# Fitting an antibody to a thioredoxin-like domain

How does an antibody cover a greasy patch while accommodating the charges around it? That is the problem posed by this largely helical site on a bacterial thioredoxin-like fold domain-containing protein.

Target sequence: MPKRLNADKRESDPVGLPLLQVYVARHCPNCEEARRLARLADSLFPTLTVHVIDLDESSADGVDVFAVPTYVLNGRVCFLGNPSEEELWERLGRLVESSAKMR

Starting antibody variable domains: VH: QVQLEQSGAEVKKPGSSVKVSCKASGPITRYDIASWVRQAPGQGLEWMGRILPLFGIPNYAQKFQGRVTFTADKSTATSYMELRSLKSEDTAVYYCARSNVRNKGLAMDVWGLGTTVTVSS VL: DIVMTQSPLSLPVIPGEPASISCRSSQSLLDSDGDNYLDWYLQKPGQSPQLLIYLASNRASGVPDRFSGSGSGTDFTLTISRVEAEDVGVYYCLQNFDKIQWTFGGGTKLEIK

All structures and outcomes here are computed predictions, and none comes from an experiment. Residues are numbered sequentially along each chain, without an antibody numbering scheme. Each mutant is built from and compared with the template, the best design so far.

## Heavy-chain loops against the helices

Q: If you try heavy-chain I33→V, I57→L and L106→F, what outcome do you anticipate?

A: A predicted decline. In the template, heavy-chain I57 rests on target V96, while heavy-chain I33 and L106 graze target S43. The mutant has no reliable pose, and no single replacement can be blamed.

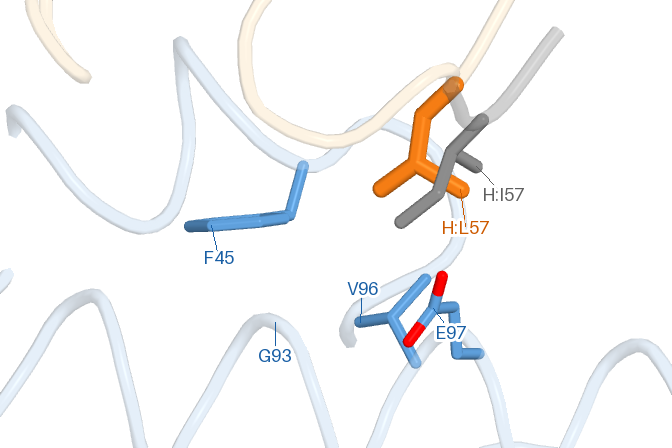
Heavy-chain I57→L near target F45, V96 and E97, with the old side chain gray, the new one orange and target residues blue. Each close-up shows one of several predicted models, with close polar atoms joined by dashes; the text goes by what most predictions agree on, which may be fewer bonds.

Q: Weaker or stronger: the binder with heavy-chain R102→L?

A: Stronger, by prediction. Arginine pairs with target E85 but sits near the positive target R36. Leucine instead packs against target L40, which heavy-chain V101 now also reaches. Less repulsion and more nonpolar contact probably outweigh the lost salt bridge. This mutant becomes the template.

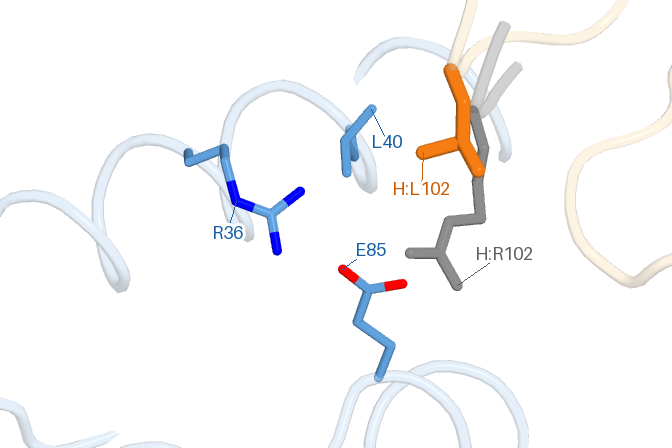
Heavy-chain R102→L among target R36, L40 and E85.

Q: If we swap in heavy-chain R30→Y, V101→S and L102→P, does the binder hold on differently?

A: Yes, its predicted hold is far weaker. In the template, heavy-chain R30 pairs with target E86, while heavy-chain V101 and L102 cover target L40. Serine is polar and proline constrains the backbone, but the mutant cannot be placed confidently and the cause remains open.

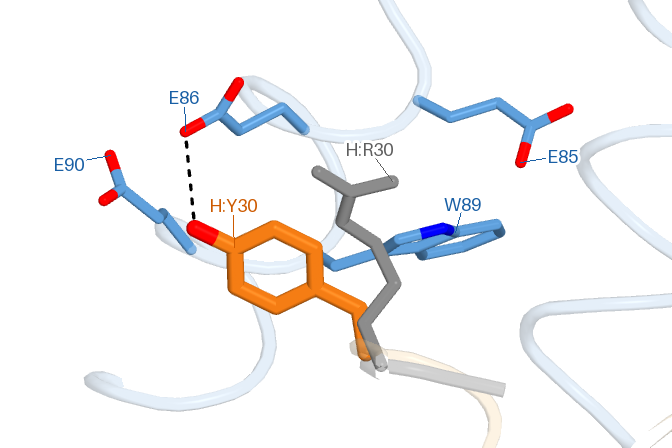
Heavy-chain R30→Y beside target E86, W89 and E90.

Q: What would you anticipate from heavy-chain V101→I?

A: A decline in modelled binding. Valine nestles against target L40, S43 and L44, whereas isoleucine yields no dependable pose. There may be no room for another carbon.

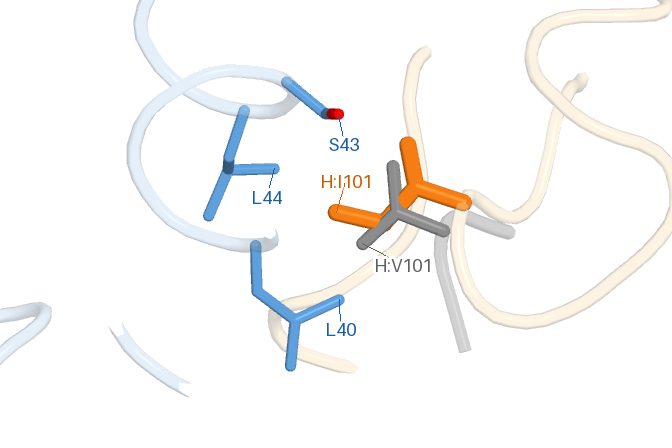
Heavy-chain V101→I with target L40, S43 and L44.

Q: Weaker or stronger: heavy-chain R30→Y alone?

A: Predicted to be stronger. Tyrosine keeps arginine's packing on target E86 and W89, exchanging the salt bridge for hydrogen bonds to E86 and E90. That apparently outweighs losses elsewhere, including heavy-chain V101's contact with target L40. The template takes this replacement, and suspicion for the earlier triple mutant shifts toward its serine and proline.

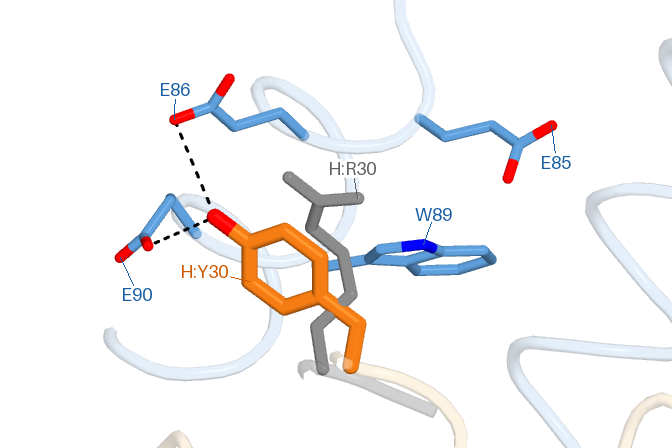
Heavy-chain R30→Y near target E85, E86, W89 and E90.

Q: Do heavy-chain Y31→F, L52→I and F55→Y change the binder's hold?

A: Yes, the computed hold falls sharply, with no trustworthy pose. In the template, heavy-chain Y31 hydrogen-bonds to target E85 and W89, heavy-chain L52 touches target L44 and F45, and heavy-chain F55 lies against target F45, W89 and E90. The lost hydroxyl, altered branching or added hydroxyl could each contribute.

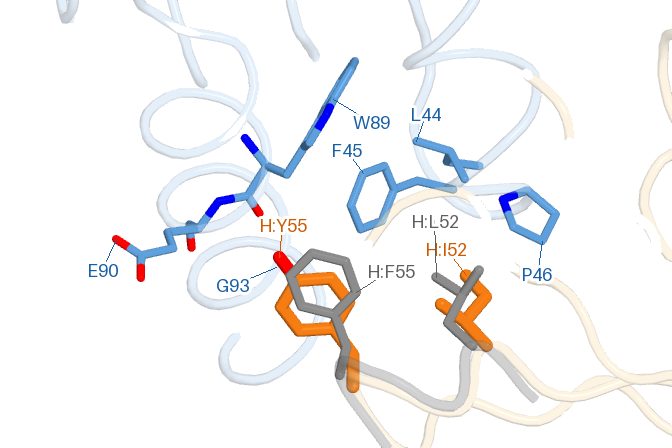
Heavy-chain F55→Y and L52→I near target L44, F45, W89 and E90.

Q: If you try heavy-chain V101→T, what do you expect?

A: A large predicted decline, and no credible placement. Threonine resembles valine in shape but substitutes a hydroxyl for a methyl. Valine's spot against target S43 and L44 thus seems sensitive to polarity as well as size.

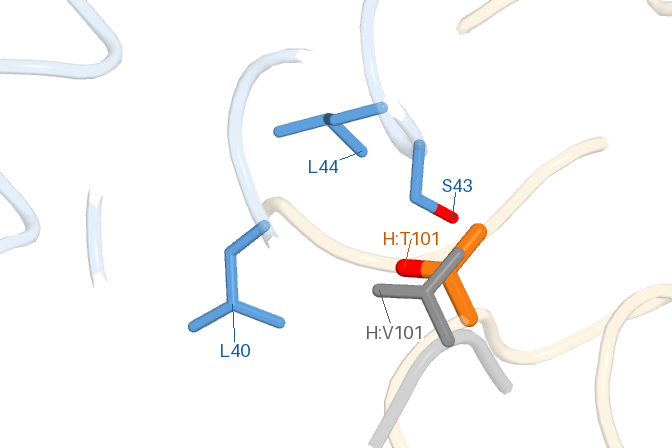
Heavy-chain V101→T beside target L40, S43 and L44.

## Around target P46 and W89

Q: Weaker or stronger: the binder with light-chain K99→S?

A: Weaker, as modelled. Lysine forms a salt bridge with target D42 and hydrogen-bonds to the backbone of target P46 and L48. Serine keeps only the packing on P46, presumably because it is short and uncharged.

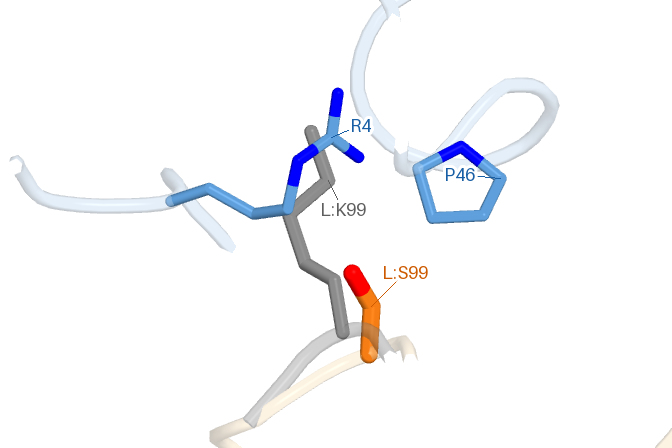
Light-chain K99→S near target R4 and P46, with the old binder laid onto the new pose.

Q: If we swap in heavy-chain Y31→I, does the hold change?

A: Yes, it is predicted to loosen greatly. Isoleucine touches target L44 but gives up tyrosine's hydrogen bonds to target E85 and W89 and its packing on W89. Greasiness alone appears insufficient here.

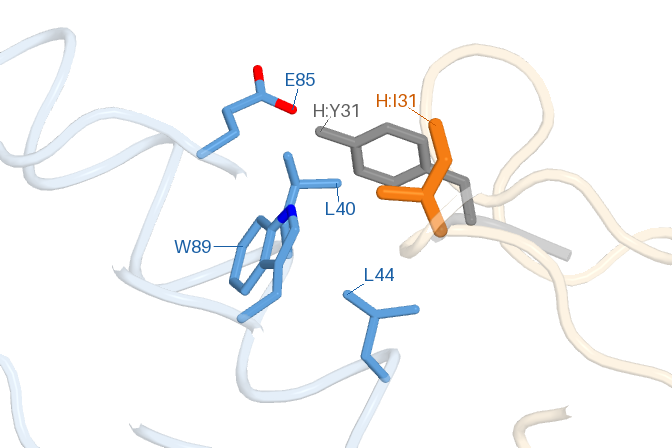
Heavy-chain Y31→I with target L40, L44, E85 and W89.

Q: What outcome do you anticipate for light-chain I100→Y?

A: Essentially no predicted change. Both residues lean on target P46, and tyrosine adds a hydrogen bond to its backbone plus contact with target T47. The extra contacts do not explain the tie. The template keeps isoleucine.

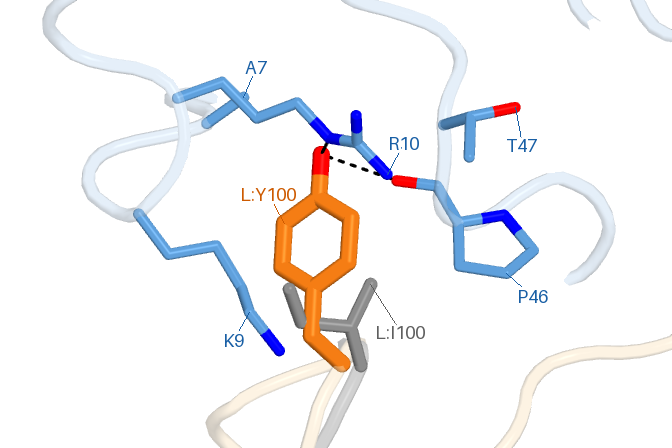
Light-chain I100→Y near target P46 and T47, with the old binder superimposed on the new pose.

## The edges of the interface

Q: Weaker or stronger: the binder with heavy-chain K104→P?

A: Computed to be weaker. Neither residue steadily touches the target, yet hydrogen bonds vanish between heavy-chain Y30 and target E86, and between heavy-chain R50 and target L44. Proline may reshape its loop and disturb how the antibody sits.

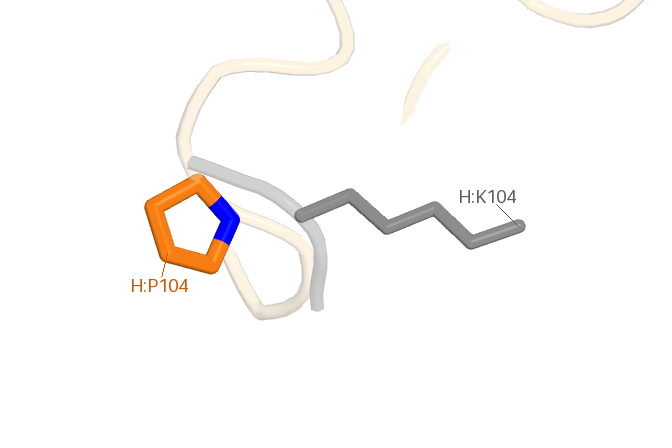
Heavy-chain K104→P, with no target residue close enough to draw.

Q: With light-chain L55→Y, does the binder hold on differently?

A: Yes, it is predicted to hold better. Leucine makes no lasting contact, and tyrosine only brushes target R39. However, light-chain D31 and D35 gain salt bridges to that arginine, suggesting an indirect benefit. This becomes the template.

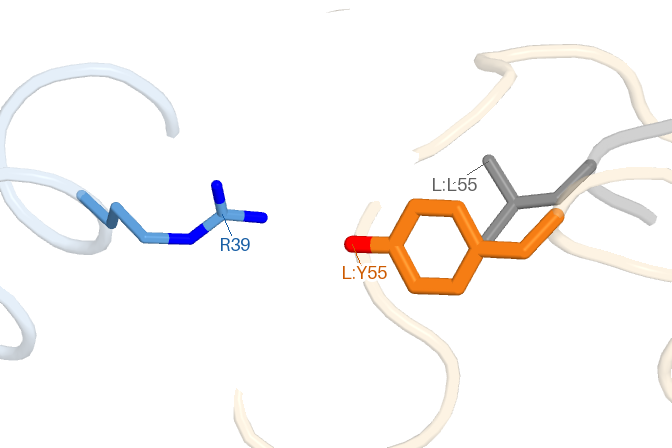
Light-chain L55→Y beside target R39.

## Along target D42 to P46

Q: If you try light-chain K99→E, what do you anticipate?

A: A steep predicted decline. Glutamate finds a salt bridge with target R4, but loses lysine's backbone hydrogen bonds and puts a negative charge beside target D42. Turning attraction into repulsion probably costs more than the new pairing returns.

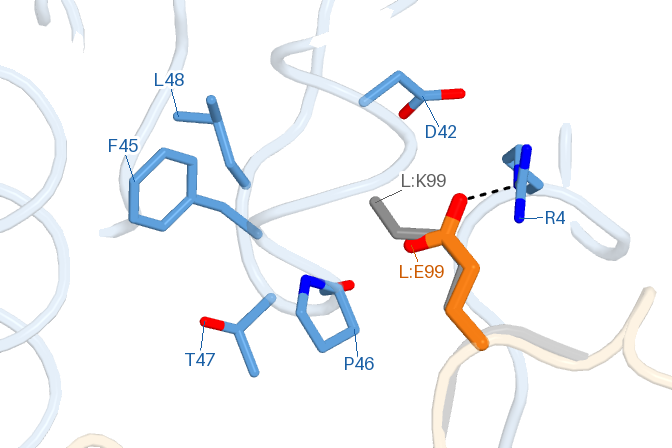
Light-chain K99→E near target R4, D42 and P46, with the old binder laid onto the new pose.

Q: Weaker or stronger: heavy-chain L52→H and I57→L with light-chain N96→S?

A: Stronger, by prediction. Histidine keeps contact with target L44 but releases F45. The new leucine picks up target F45 in place of G93, retaining V96 and E97. Light-chain position 96 has no steady contact either way. Redistributed packing may help, though no replacement earns individual credit. All three enter the template.

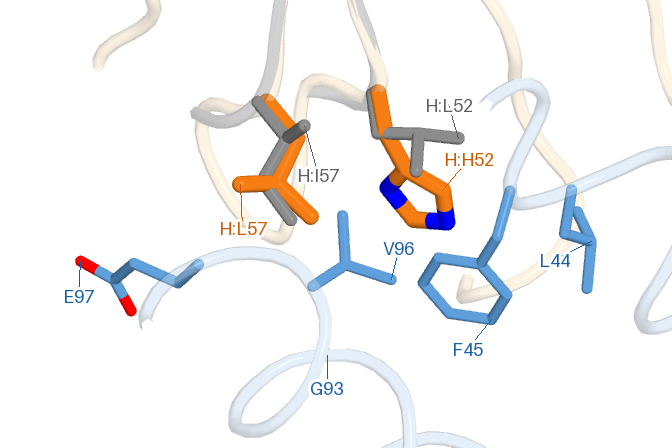
Heavy-chain I57→L and L52→H near target L44, F45, V96 and E97, with the old binder overlaid on the new pose.

Q: If we swap in light-chain K99→R, does the hold differ?

A: Not really; the predicted hold is about the same. The pose shifts, but arginine preserves the salt bridge to target D42 and contact with P46, suggesting that either long, positive side chain serves. Lysine stays.

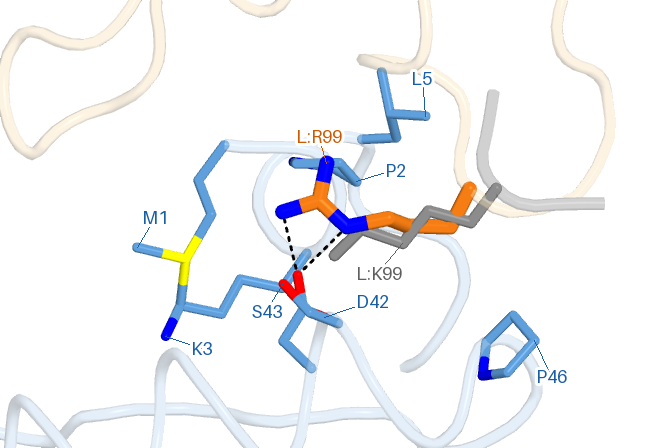
Light-chain K99→R near target D42, S43 and P46.

## The whole interface

The best design carries heavy-chain R30→Y, L52→H, I57→L and R102→L, plus light-chain L55→Y and N96→S. It is predicted to bind far better than the starting antibody, with a confidently modelled interface.

Final sequence: VH: QVQLEQSGAEVKKPGSSVKVSCKASGPITYYDIASWVRQAPGQGLEWMGRIHPLFGLPNYAQKFQGRVTFTADKSTATSYMELRSLKSEDTAVYYCARSNVLNKGLAMDVWGLGTTVTVSS VL: DIVMTQSPLSLPVIPGEPASISCRSSQSLLDSDGDNYLDWYLQKPGQSPQLLIYYASNRASGVPDRFSGSGSGTDFTLTISRVEAEDVGVYYCLQSFDKIQWTFGGGTKLEIK

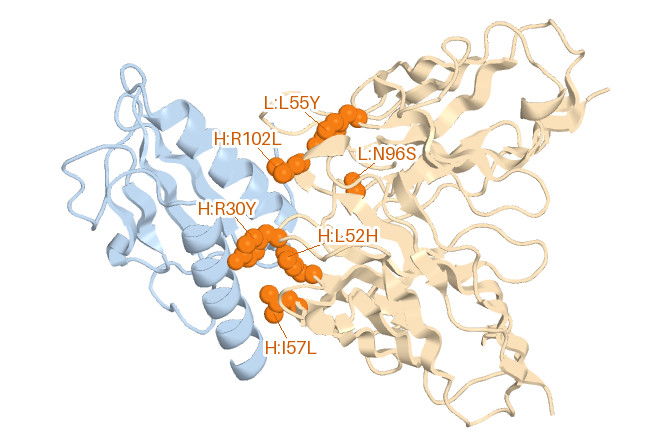
The final complex, with the target pale blue, the binder pale orange and side chains that differ from the start as orange spheres.

On the heavy chain, the predictions favor tyrosines at 30 and 31, combining packing on target W89 with hydrogen bonds to nearby glutamates. They favor compact, nonpolar valine at 101 and leucine at 102 against target L44 and L40. Heavy-chain H52, F55 and L57 cover the patch formed by target L44, F45 and V96, although their separate contributions are unresolved.

On the light chain, they favor a long, positive residue at 99 facing target D42, and tyrosine at 55, with aspartates pairing with target R39.

They argue against serine or an acid at light-chain 99. On the heavy chain, they discourage isoleucine at 31, extra bulk or polarity at 101, arginine at 102 and proline at 104.